# Designing a nanobody against a PH domain-containing protein

The target is a PH domain-containing protein from Enterococcaceae.

Target sequence: MNEMYGLVEVENGTELAFYFVSITINEKAVVLSDRTNGKKPLNLHIPLGEIEKFKTQTIFGTEEISFYFDNHQYKFIEYGNQTIKRFGKLLDEVLSLVVC

Starting nanobody, numbered sequentially: DVQLVESGGGSVQAGGSLRLSCAASGKIFSDDPVGWFRQAPGKEREGVAAGSLKRGKFYYADSVKGRFTVSLDNAENTVYLQMNSLKPEDTALYYCAAFVRKRGSNGKLKRESYWGQGTQVTVSS

Folding the sequences together gives this model.
Amino acid sequence: MNEMYGLVEVENGTELAFYFVSITINEKAVVLSDRTNGKKPLNLHIPLGEIEKFKTQTIFGTEEISFYFDNHQYKFIEYGNQTIKRFGKLLDEVLSLVVC
Amino acid sequence: DVQLVESGGGSVQAGGSLRLSCAASGKIFSDDPVGWFRQAPGKEREGVAAGSLKRGKFYYADSVKGRFTVSLDNAENTVYLQMNSLKPEDTALYYCAAFVRKRGSNGKLKRESYWGQGTQVTVSS
């Protein structure tokens, strides 16, 4: 199981949108691609240094991952094979490496 | 708590139409995500459409765009999926789901997923 995917809720206080995404994370960025190629496809490169207010599952008691980027809040929702849990662990790990 | 009940599944020939219903009982926060999902044998569950009841705007998987349409009946707390021009590859167990934020027994907020039992759609050639 190599693909990470989920439903992402994106809002900026007035707009609310939903995308089915494929998720890639590397040493520099989180990359969100529209998994289903919807009418308004998401293809977004999020530098790790621009991620704010990252929250892990322990705060909410569920497998919800959230953060802010460019004045938008991103909330990742699991609908299948536990891939959002894996994404949260990887993101936490990569962000923690900056401190070391 | 939220209960979701799907109905409207069945067997049709390719090119046919079906209308699925998802009746919700219980409170759904107006911005909580609601969606349609499907799973064919041997495949991972995939998203079909997602949106919120309050906004009434839905986002579709490319494989169904132009053929499937979500509509709402706010008075009946019901979400519909109109499926037109059905193809054999649309054969799957169809679920509706809501992803509701709730306060758990420990006082912390959490997101809980509520799924219906599913309704079978079978499209024959």
């Amino acid at each position: 199981m190599n693909e990470m995917y989920g439903l992402v809720e994106v809002e900026n206080g007035t707009e609310l949108a939903f995308y089915f995404v494929s998720i890639t994370i590397n040493e520099k960025a989180v990359v969100l691609s529209d998994r289903t190629n919807g009418k308004k496809p998401l293809n977004l490169h999020i530098p790790l240094g621009e991620i704010e207010k990252f929250k892990t599952q322990t705060i909410f008691g569920t497998e919800e991952i959230s953060f802010y980027f460019d004045n938008h809040q991103y909330k990742f929702i699991e609908y299948g094979n536990q891939t959002i849990k894996r994404f949260g662990k990887l993101l936490d790990e990569v962000l923690s490496l900056v401190v070391c | 708590d939220v209960q979701l009940v799907e109905s409207g599944g069945g067997s049709v020939q390719a090119g046919g139409s079906l209308r699925l219903s998802c009746a919700a009982s219980g409170k759904i926060f107006s911005d909580d995500p609601v969606g349609w999902f499907r799973q064919a044998p041997g495949k991972e569950r995939e998203g079909v459409a997602a949106g919120s009841l309050k906004r009434g705007k839905f986002y579709y998987a490319d494989s169904v765009k132009g053929r499937f349409t979500v509509s709402l009946d706010n008075a009946e707390n019901t979400v519909y999926l109109q499926m037109n021009s059905l193809k054999p590859e649309d054969t799957a167990l169809y679920y509706c789901a809501a992803f509701v934020r709730k306060r758990g027994s420990n006082g912390k907020l959490k997101r809980e997923s509520y799924w219906g039992q599913g309704t079978q759609v079978t499209v024959s050639s």

Every structure and binding outcome here is a computed prediction, not a measurement.

## Design 1: S to N at position 52, R to G at position 55

In the binder's CDR2, S52 grazes target L16 and F18, while R55 rests on target L16 and hydrogen-bonds to the target's T14 backbone. What happens when they become N and G?

Prediction: The pair is predicted to destabilize the complex greatly, leaving no reliable binding pose. Losing the arginine's contacts may matter, but neither replacement is isolated. The starting nanobody remains the reference.

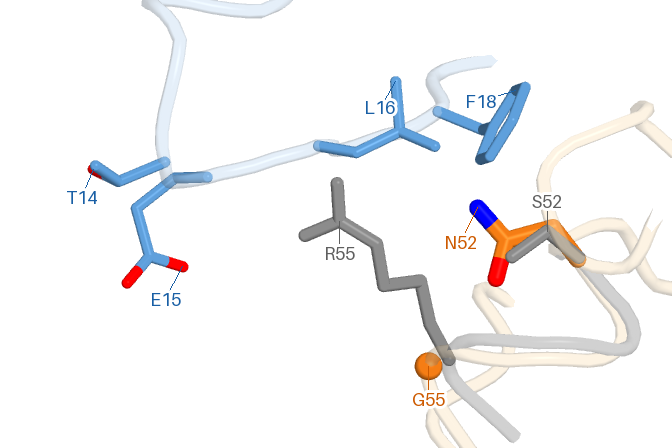
S to N at 52 and R to G at 55, overlaid on the reference pose near target T14, L16 and F18, with old side chains gray, new ones orange and target residues blue. Throughout, dashed lines are the polar contacts of just the one model drawn; the text follows the consensus of the predictions, so the two can differ.

## Design 2: D to I at position 31, K to G at position 110

Binder D31 in CDR1 lies against target L16, and K110 in CDR3 against target T62. How do I and G fare here?

Prediction: A large predicted loss follows. With no dependable pose, contacts cannot show which replacement is responsible.

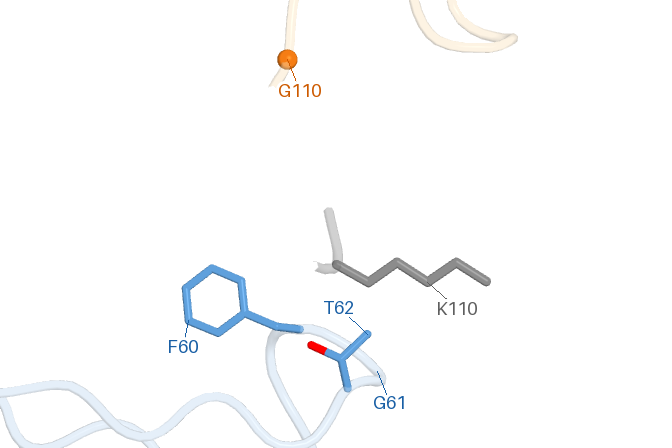
K to G at 110, overlaid near target F60, G61 and T62.

## Design 3: D to N at position 31, R to Y at position 111

Binder D31 touches target L16. In CDR3, R111 forms salt bridges with target E9 and E64, leans on target I77 and sits near the target's positive K75. What if both binder residues become neutral?

Prediction: Binding is predicted to diminish sharply, with no clear pose. Tyrosine cannot form those salt bridges, a plausible cause, though N31 may contribute.

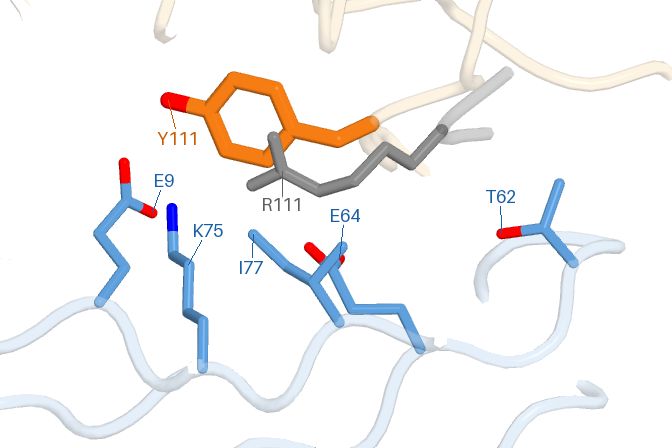
R to Y at 111, overlaid near target E9, E64, K75 and I77.

## Design 4: G to S at position 104

Binder G104 in CDR3 has no lasting target contact. Does a small side chain make a difference?

Prediction: Serine is predicted to destabilize the complex severely, leaving its arrangement uncertain. Contacts do not explain this; the loop may need a backbone shape that glycine adopts more easily.

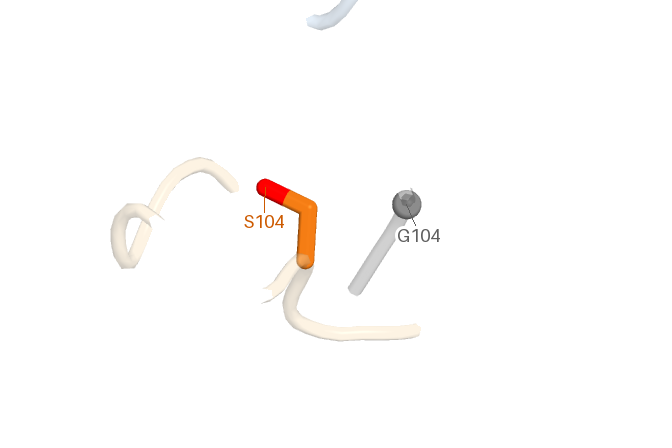
G to S at 104, overlaid on the reference pose, with no target residue close enough to draw.

## Design 5: K to R at position 108, K to G at position 110

In the binder's CDR3, K108 has no consistent partner, while K110 meets target T62. What comes of exchanging one positive side chain and removing the other?

Prediction: Together they are predicted to boost binding, and this design becomes the reference. R108 brushes target I59, and G110 skims target Q57, I59, F60 and E64. Binder K102 and E112 now lie against target F60, and binder R111 trades its salt bridge with target E64 for a backbone hydrogen bond. Binder R55 loses its contacts with target T14 and L16.

Glycine may let CDR3 settle around target F60, although neither replacement can take sole credit. Its acceptance here casts suspicion on I31 in design 2.

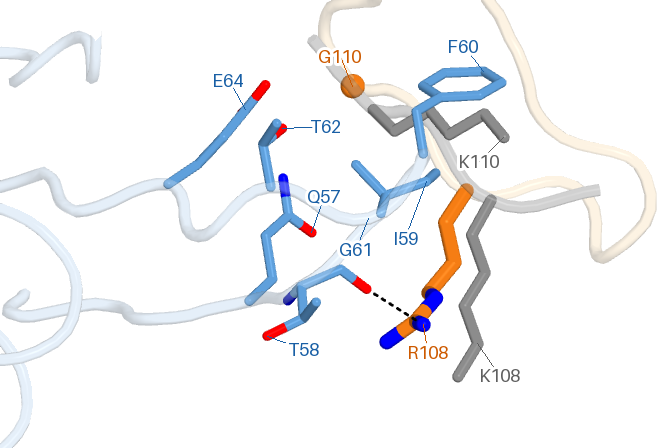
K to R at 108 and K to G at 110, near target Q57, I59, F60, T62 and E64.

## Design 6: R to D at position 103

Binder R103 in CDR3 only just reaches target F60. What does reversing its charge do?

Prediction: The predicted loss is large, and no credible pose emerges. So light a contact explains little; aspartate may disturb the loop's shape or charge balance.

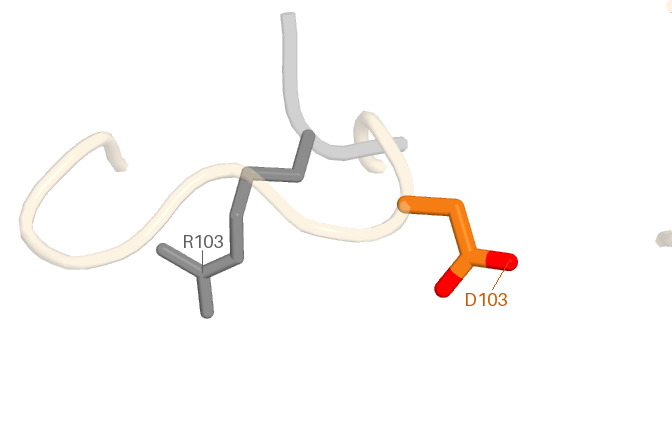
R to D at 103, with no target residue close enough to draw.

## Design 7: S to H at position 113

Binder S113, late in CDR3, makes no persistent contact with the target. How does a histidine ring fare?

Prediction: Histidine is predicted to stabilize the complex and joins R108 and G110 in the new reference. It sits against target T62 and E78, probably because its polar ring reaches a polar patch that serine cannot. Binder D31 and R55 regain contact with target L16, and R55 its hydrogen bond to target T14, while binder P33 leaves target I77.

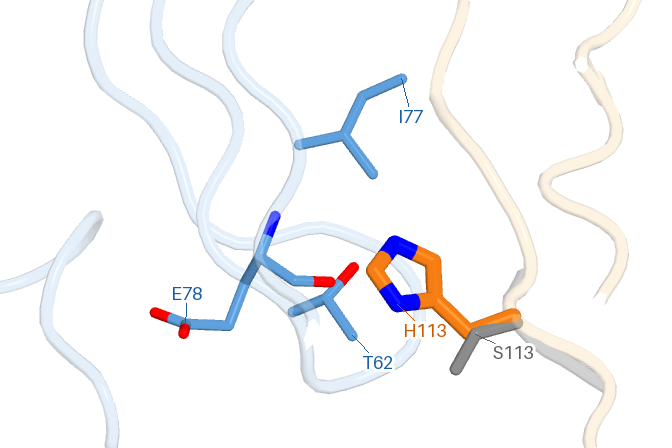
S to H at 113, near target T62, I77 and E78.

## Design 8: Y to R at position 59, R to H at position 111

Binder Y59 in CDR2 covers target A17 and F18. Binder R111 pairs with target E9, touches target I77 and makes backbone hydrogen bonds to target T62 and E64. What follows from replacing both?

Prediction: They are predicted to diminish binding greatly, and the pose is unresolved. Shorter, mostly neutral histidine probably loses the salt bridge, and removing the ring at 59 may add to the cost.

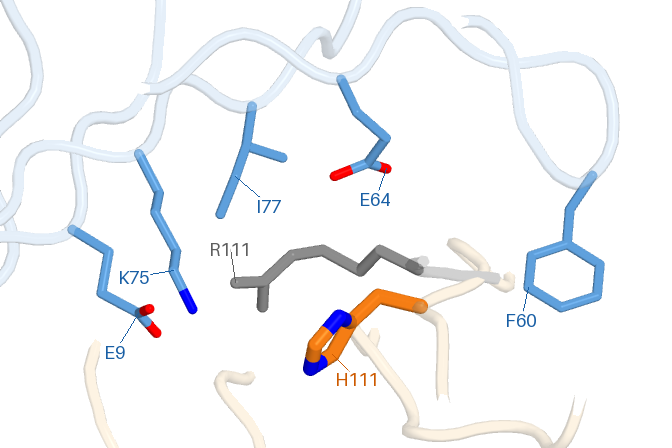
R to H at 111, overlaid near target E9, E64, K75 and I77.

## Design 9: Y to F at position 59, R to E at position 101

Binder Y59 contacts target A17 and F18, and R101 in CDR3 sits near the like-charged target K75. What results from removing the hydroxyl and reversing the charge?

Prediction: The result is a steep predicted loss without a trustworthy pose. Glutamate could attract target K75 but be repelled by the nearby target E9. The missing hydroxyl might also matter.

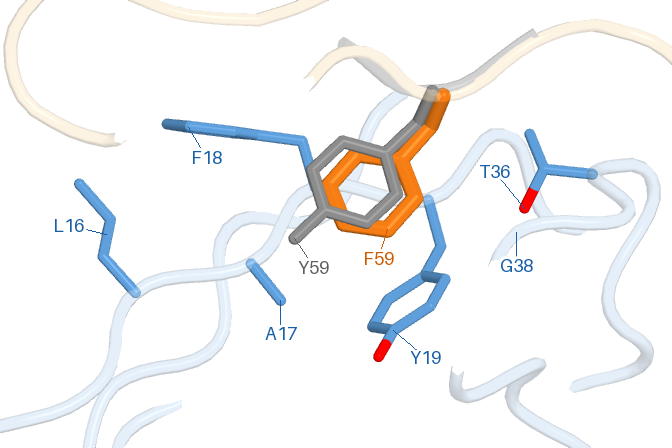
Y to F at 59, overlaid near target A17, F18 and T36.

## Design 10: G to L at position 51, Y to F at position 59

In the binder's CDR2, G51 grazes target F18, and Y59 lies on target A17 and F18. How does a more hydrophobic pair perform?

Prediction: It is predicted to destabilize the complex strongly, with no settled pose. Leucine may crowd the space at 51. F59 now appears in two predicted losses, but never alone.

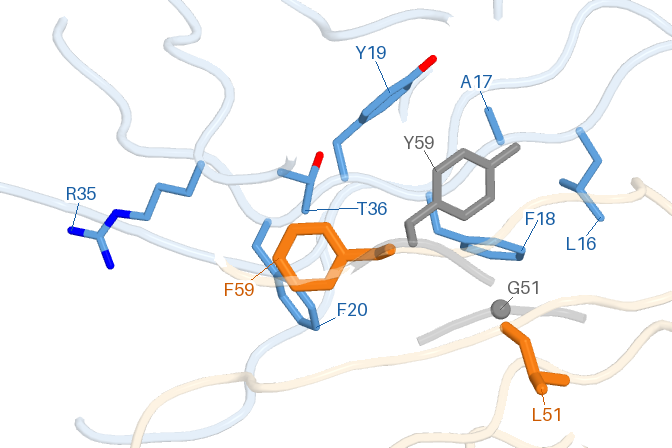
G to L at 51 and Y to F at 59, overlaid near target A17, F18 and F20.

## Design 11: S to K at position 52

Binder S52 lightly touches target L16 and F18. What does a long, positive side chain bring?

Prediction: Lysine is predicted to diminish binding greatly. It forms a salt bridge with target E9 and presses on target L16 and F18. However, binder D31 leaves target L16, framework E44 stops packing against target N81, and binder R55 loses its hydrogen bond to target T14. The added bulk seems to displace more than it contributes.

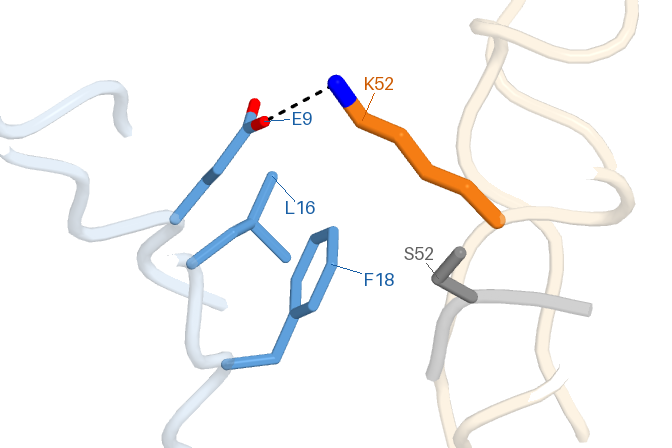
S to K at 52, near target E9, L16 and F18.

## Design 12: D to I at position 31, R to Y at position 101

Binder D31 meets target L16, and binder R101 neighbors target K75. What if uncharged, more hydrophobic residues take their places?

Prediction: A heavy predicted loss results, with no reliable placement. I31 is again a suspect, as in design 2, but its effect cannot be separated from that of Y101.

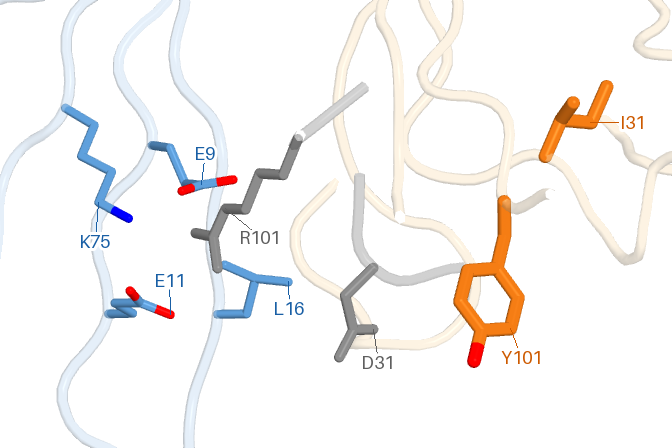
D to I at 31 and R to Y at 101, overlaid near target E9, E11, L16 and K75.

## Design 13: S to R at position 52

Binder S52 sits at the edge of target L16 and F18. How does arginine compare?

Prediction: Arginine is predicted to destabilize the complex severely. It bridges to target E9 and contacts target L16, but binder D31 and R55 both lose that leucine, and R55 its hydrogen bond. As with lysine, crowding seems to outweigh the new salt bridge.

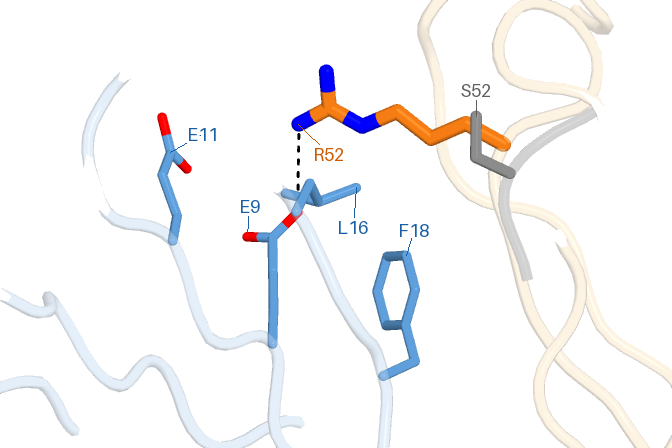
S to R at 52, near target E9, E11, L16 and F18.

## Design 14: S to L at position 52, Y to K at position 59

Binder S52 skims target L16 and F18, while Y59 rests on target A17 and F18. What do leucine and lysine change?

Prediction: They bring a large predicted loss. L52 meets target F18, while K59 contacts target T36 instead. Binder D31 loses target L16, framework F37 loses target F20, and framework E44 exchanges its hydrogen bond to target Y5 for a salt bridge with target R86. Such distant changes suggest that the whole binder shifts.

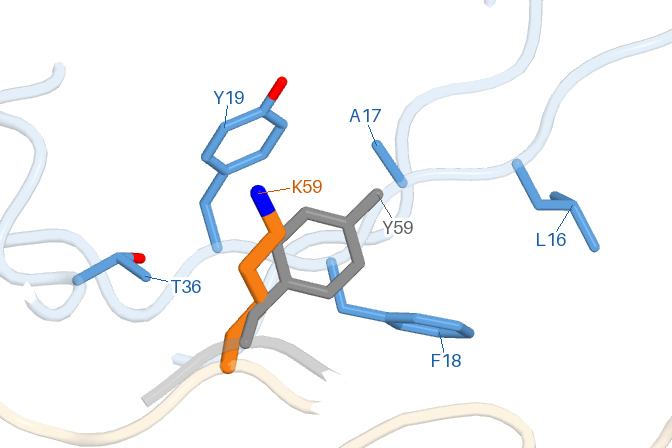
Y to K at 59, near target A17, F18 and T36.

## Design 15: S to I at position 52

Binder S52 makes only glancing contact with the hydrophobic target L16 and F18. How does isoleucine fare on its own?

Prediction: Binding is predicted to diminish steeply, with no convincing pose. Every larger residue tried here, whether polar, charged or hydrophobic, accompanies a predicted loss, which points to limited room.

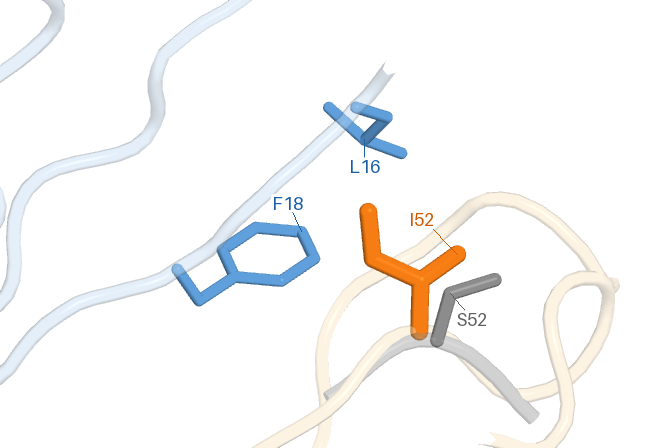
S to I at 52, overlaid near target L16 and F18.

## Design 16: R to N at position 103, G to I at position 104

In the reference, binder R103 and G104 both brush target F60. What happens with asparagine and isoleucine?

Prediction: The pair is predicted to destabilize the complex greatly. I104 nestles against target I59 and F60, but N103 finds no steady partner. Binder E44 loses its packing with target Y5 and N81, and binder R111 its backbone hydrogen bond to target T62. The local hydrophobic match may come at the expense of loop shape.

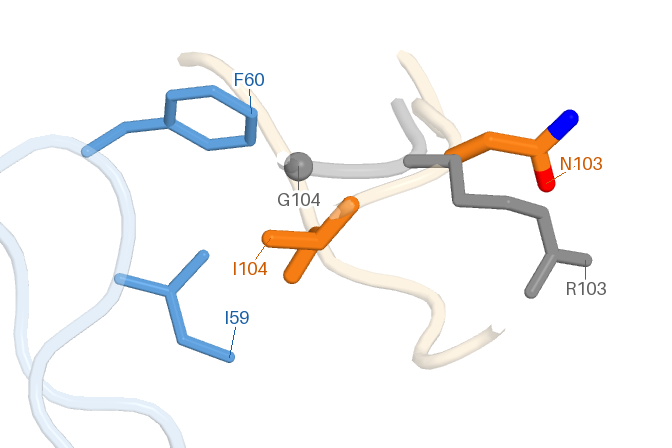
R to N at 103 and G to I at 104, near target I59 and F60.

## Design 17: G to S at position 110

Binder G110 lies just within reach of target I59, F60 and E64. What does serine do here?

Prediction: It causes a large predicted loss and leaves the pose undefined. Because lysine permits a pose in the starting nanobody, the need for glycine may be specific to the rearranged loop.

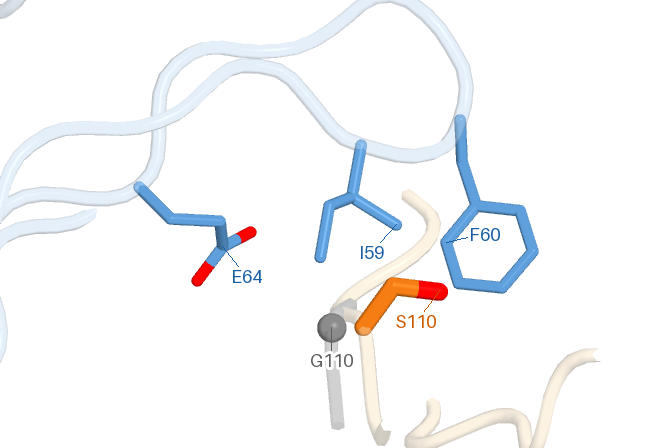
G to S at 110, overlaid near target I59, F60 and E64.

## The final design and what the target favors

Design 7 is the best overall, with a large predicted gain over the start. It carries K to R at position 108, K to G at position 110 and S to H at position 113.

Final sequence: DVQLVESGGGSVQAGGSLRLSCAASGKIFSDDPVGWFRQAPGKEREGVAAGSLKRGKFYYADSVKGRFTVSLDNAENTVYLQMNSLKPEDTALYYCAAFVRKRGSNGRLGREHYWGQGTQVTVSS

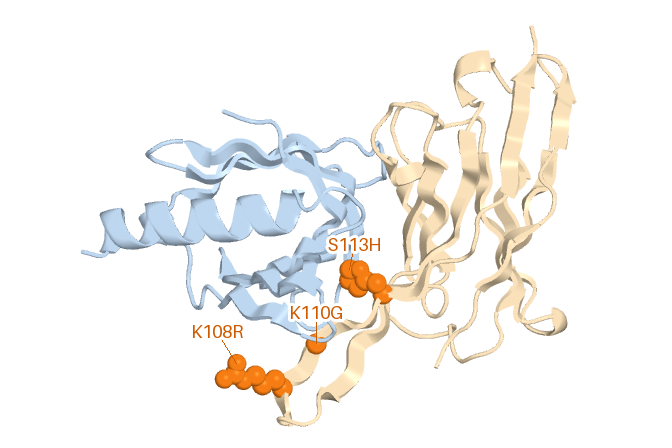
The final complex, with the target pale blue, the binder pale orange and side chains that differ from the start as orange spheres.

The predictions favor hydrophobic cover for the target's strands: binder P33 and Y59 on target F18, binder A50 and F99 on target L7, and binder F37 on target F20. Framework F37, R45 and W115 also meet target Y79. Hydrogen bonds join binder E44 to target Y5 and N81, and binder Y60, D62 and K65 to the backbone of the target loop containing R35 and N37. Of these binder positions, only 59 is varied, and never alone.

In CDR3, the predictions favor a long, positive R111 reaching target E9, a polar ring at 113 against target T62 and E78, and G110 together with R108, with binder K102 and E112 on target F60. They also favor keeping binder R103 and G104, despite their light contacts, and, less certainly, D31, R55, Y59 and R101.

They disfavor bulk at binder position 52, side chains in place of the glycines at 104 and 110, and new salt bridges or hydrophobic contacts that displace existing ones.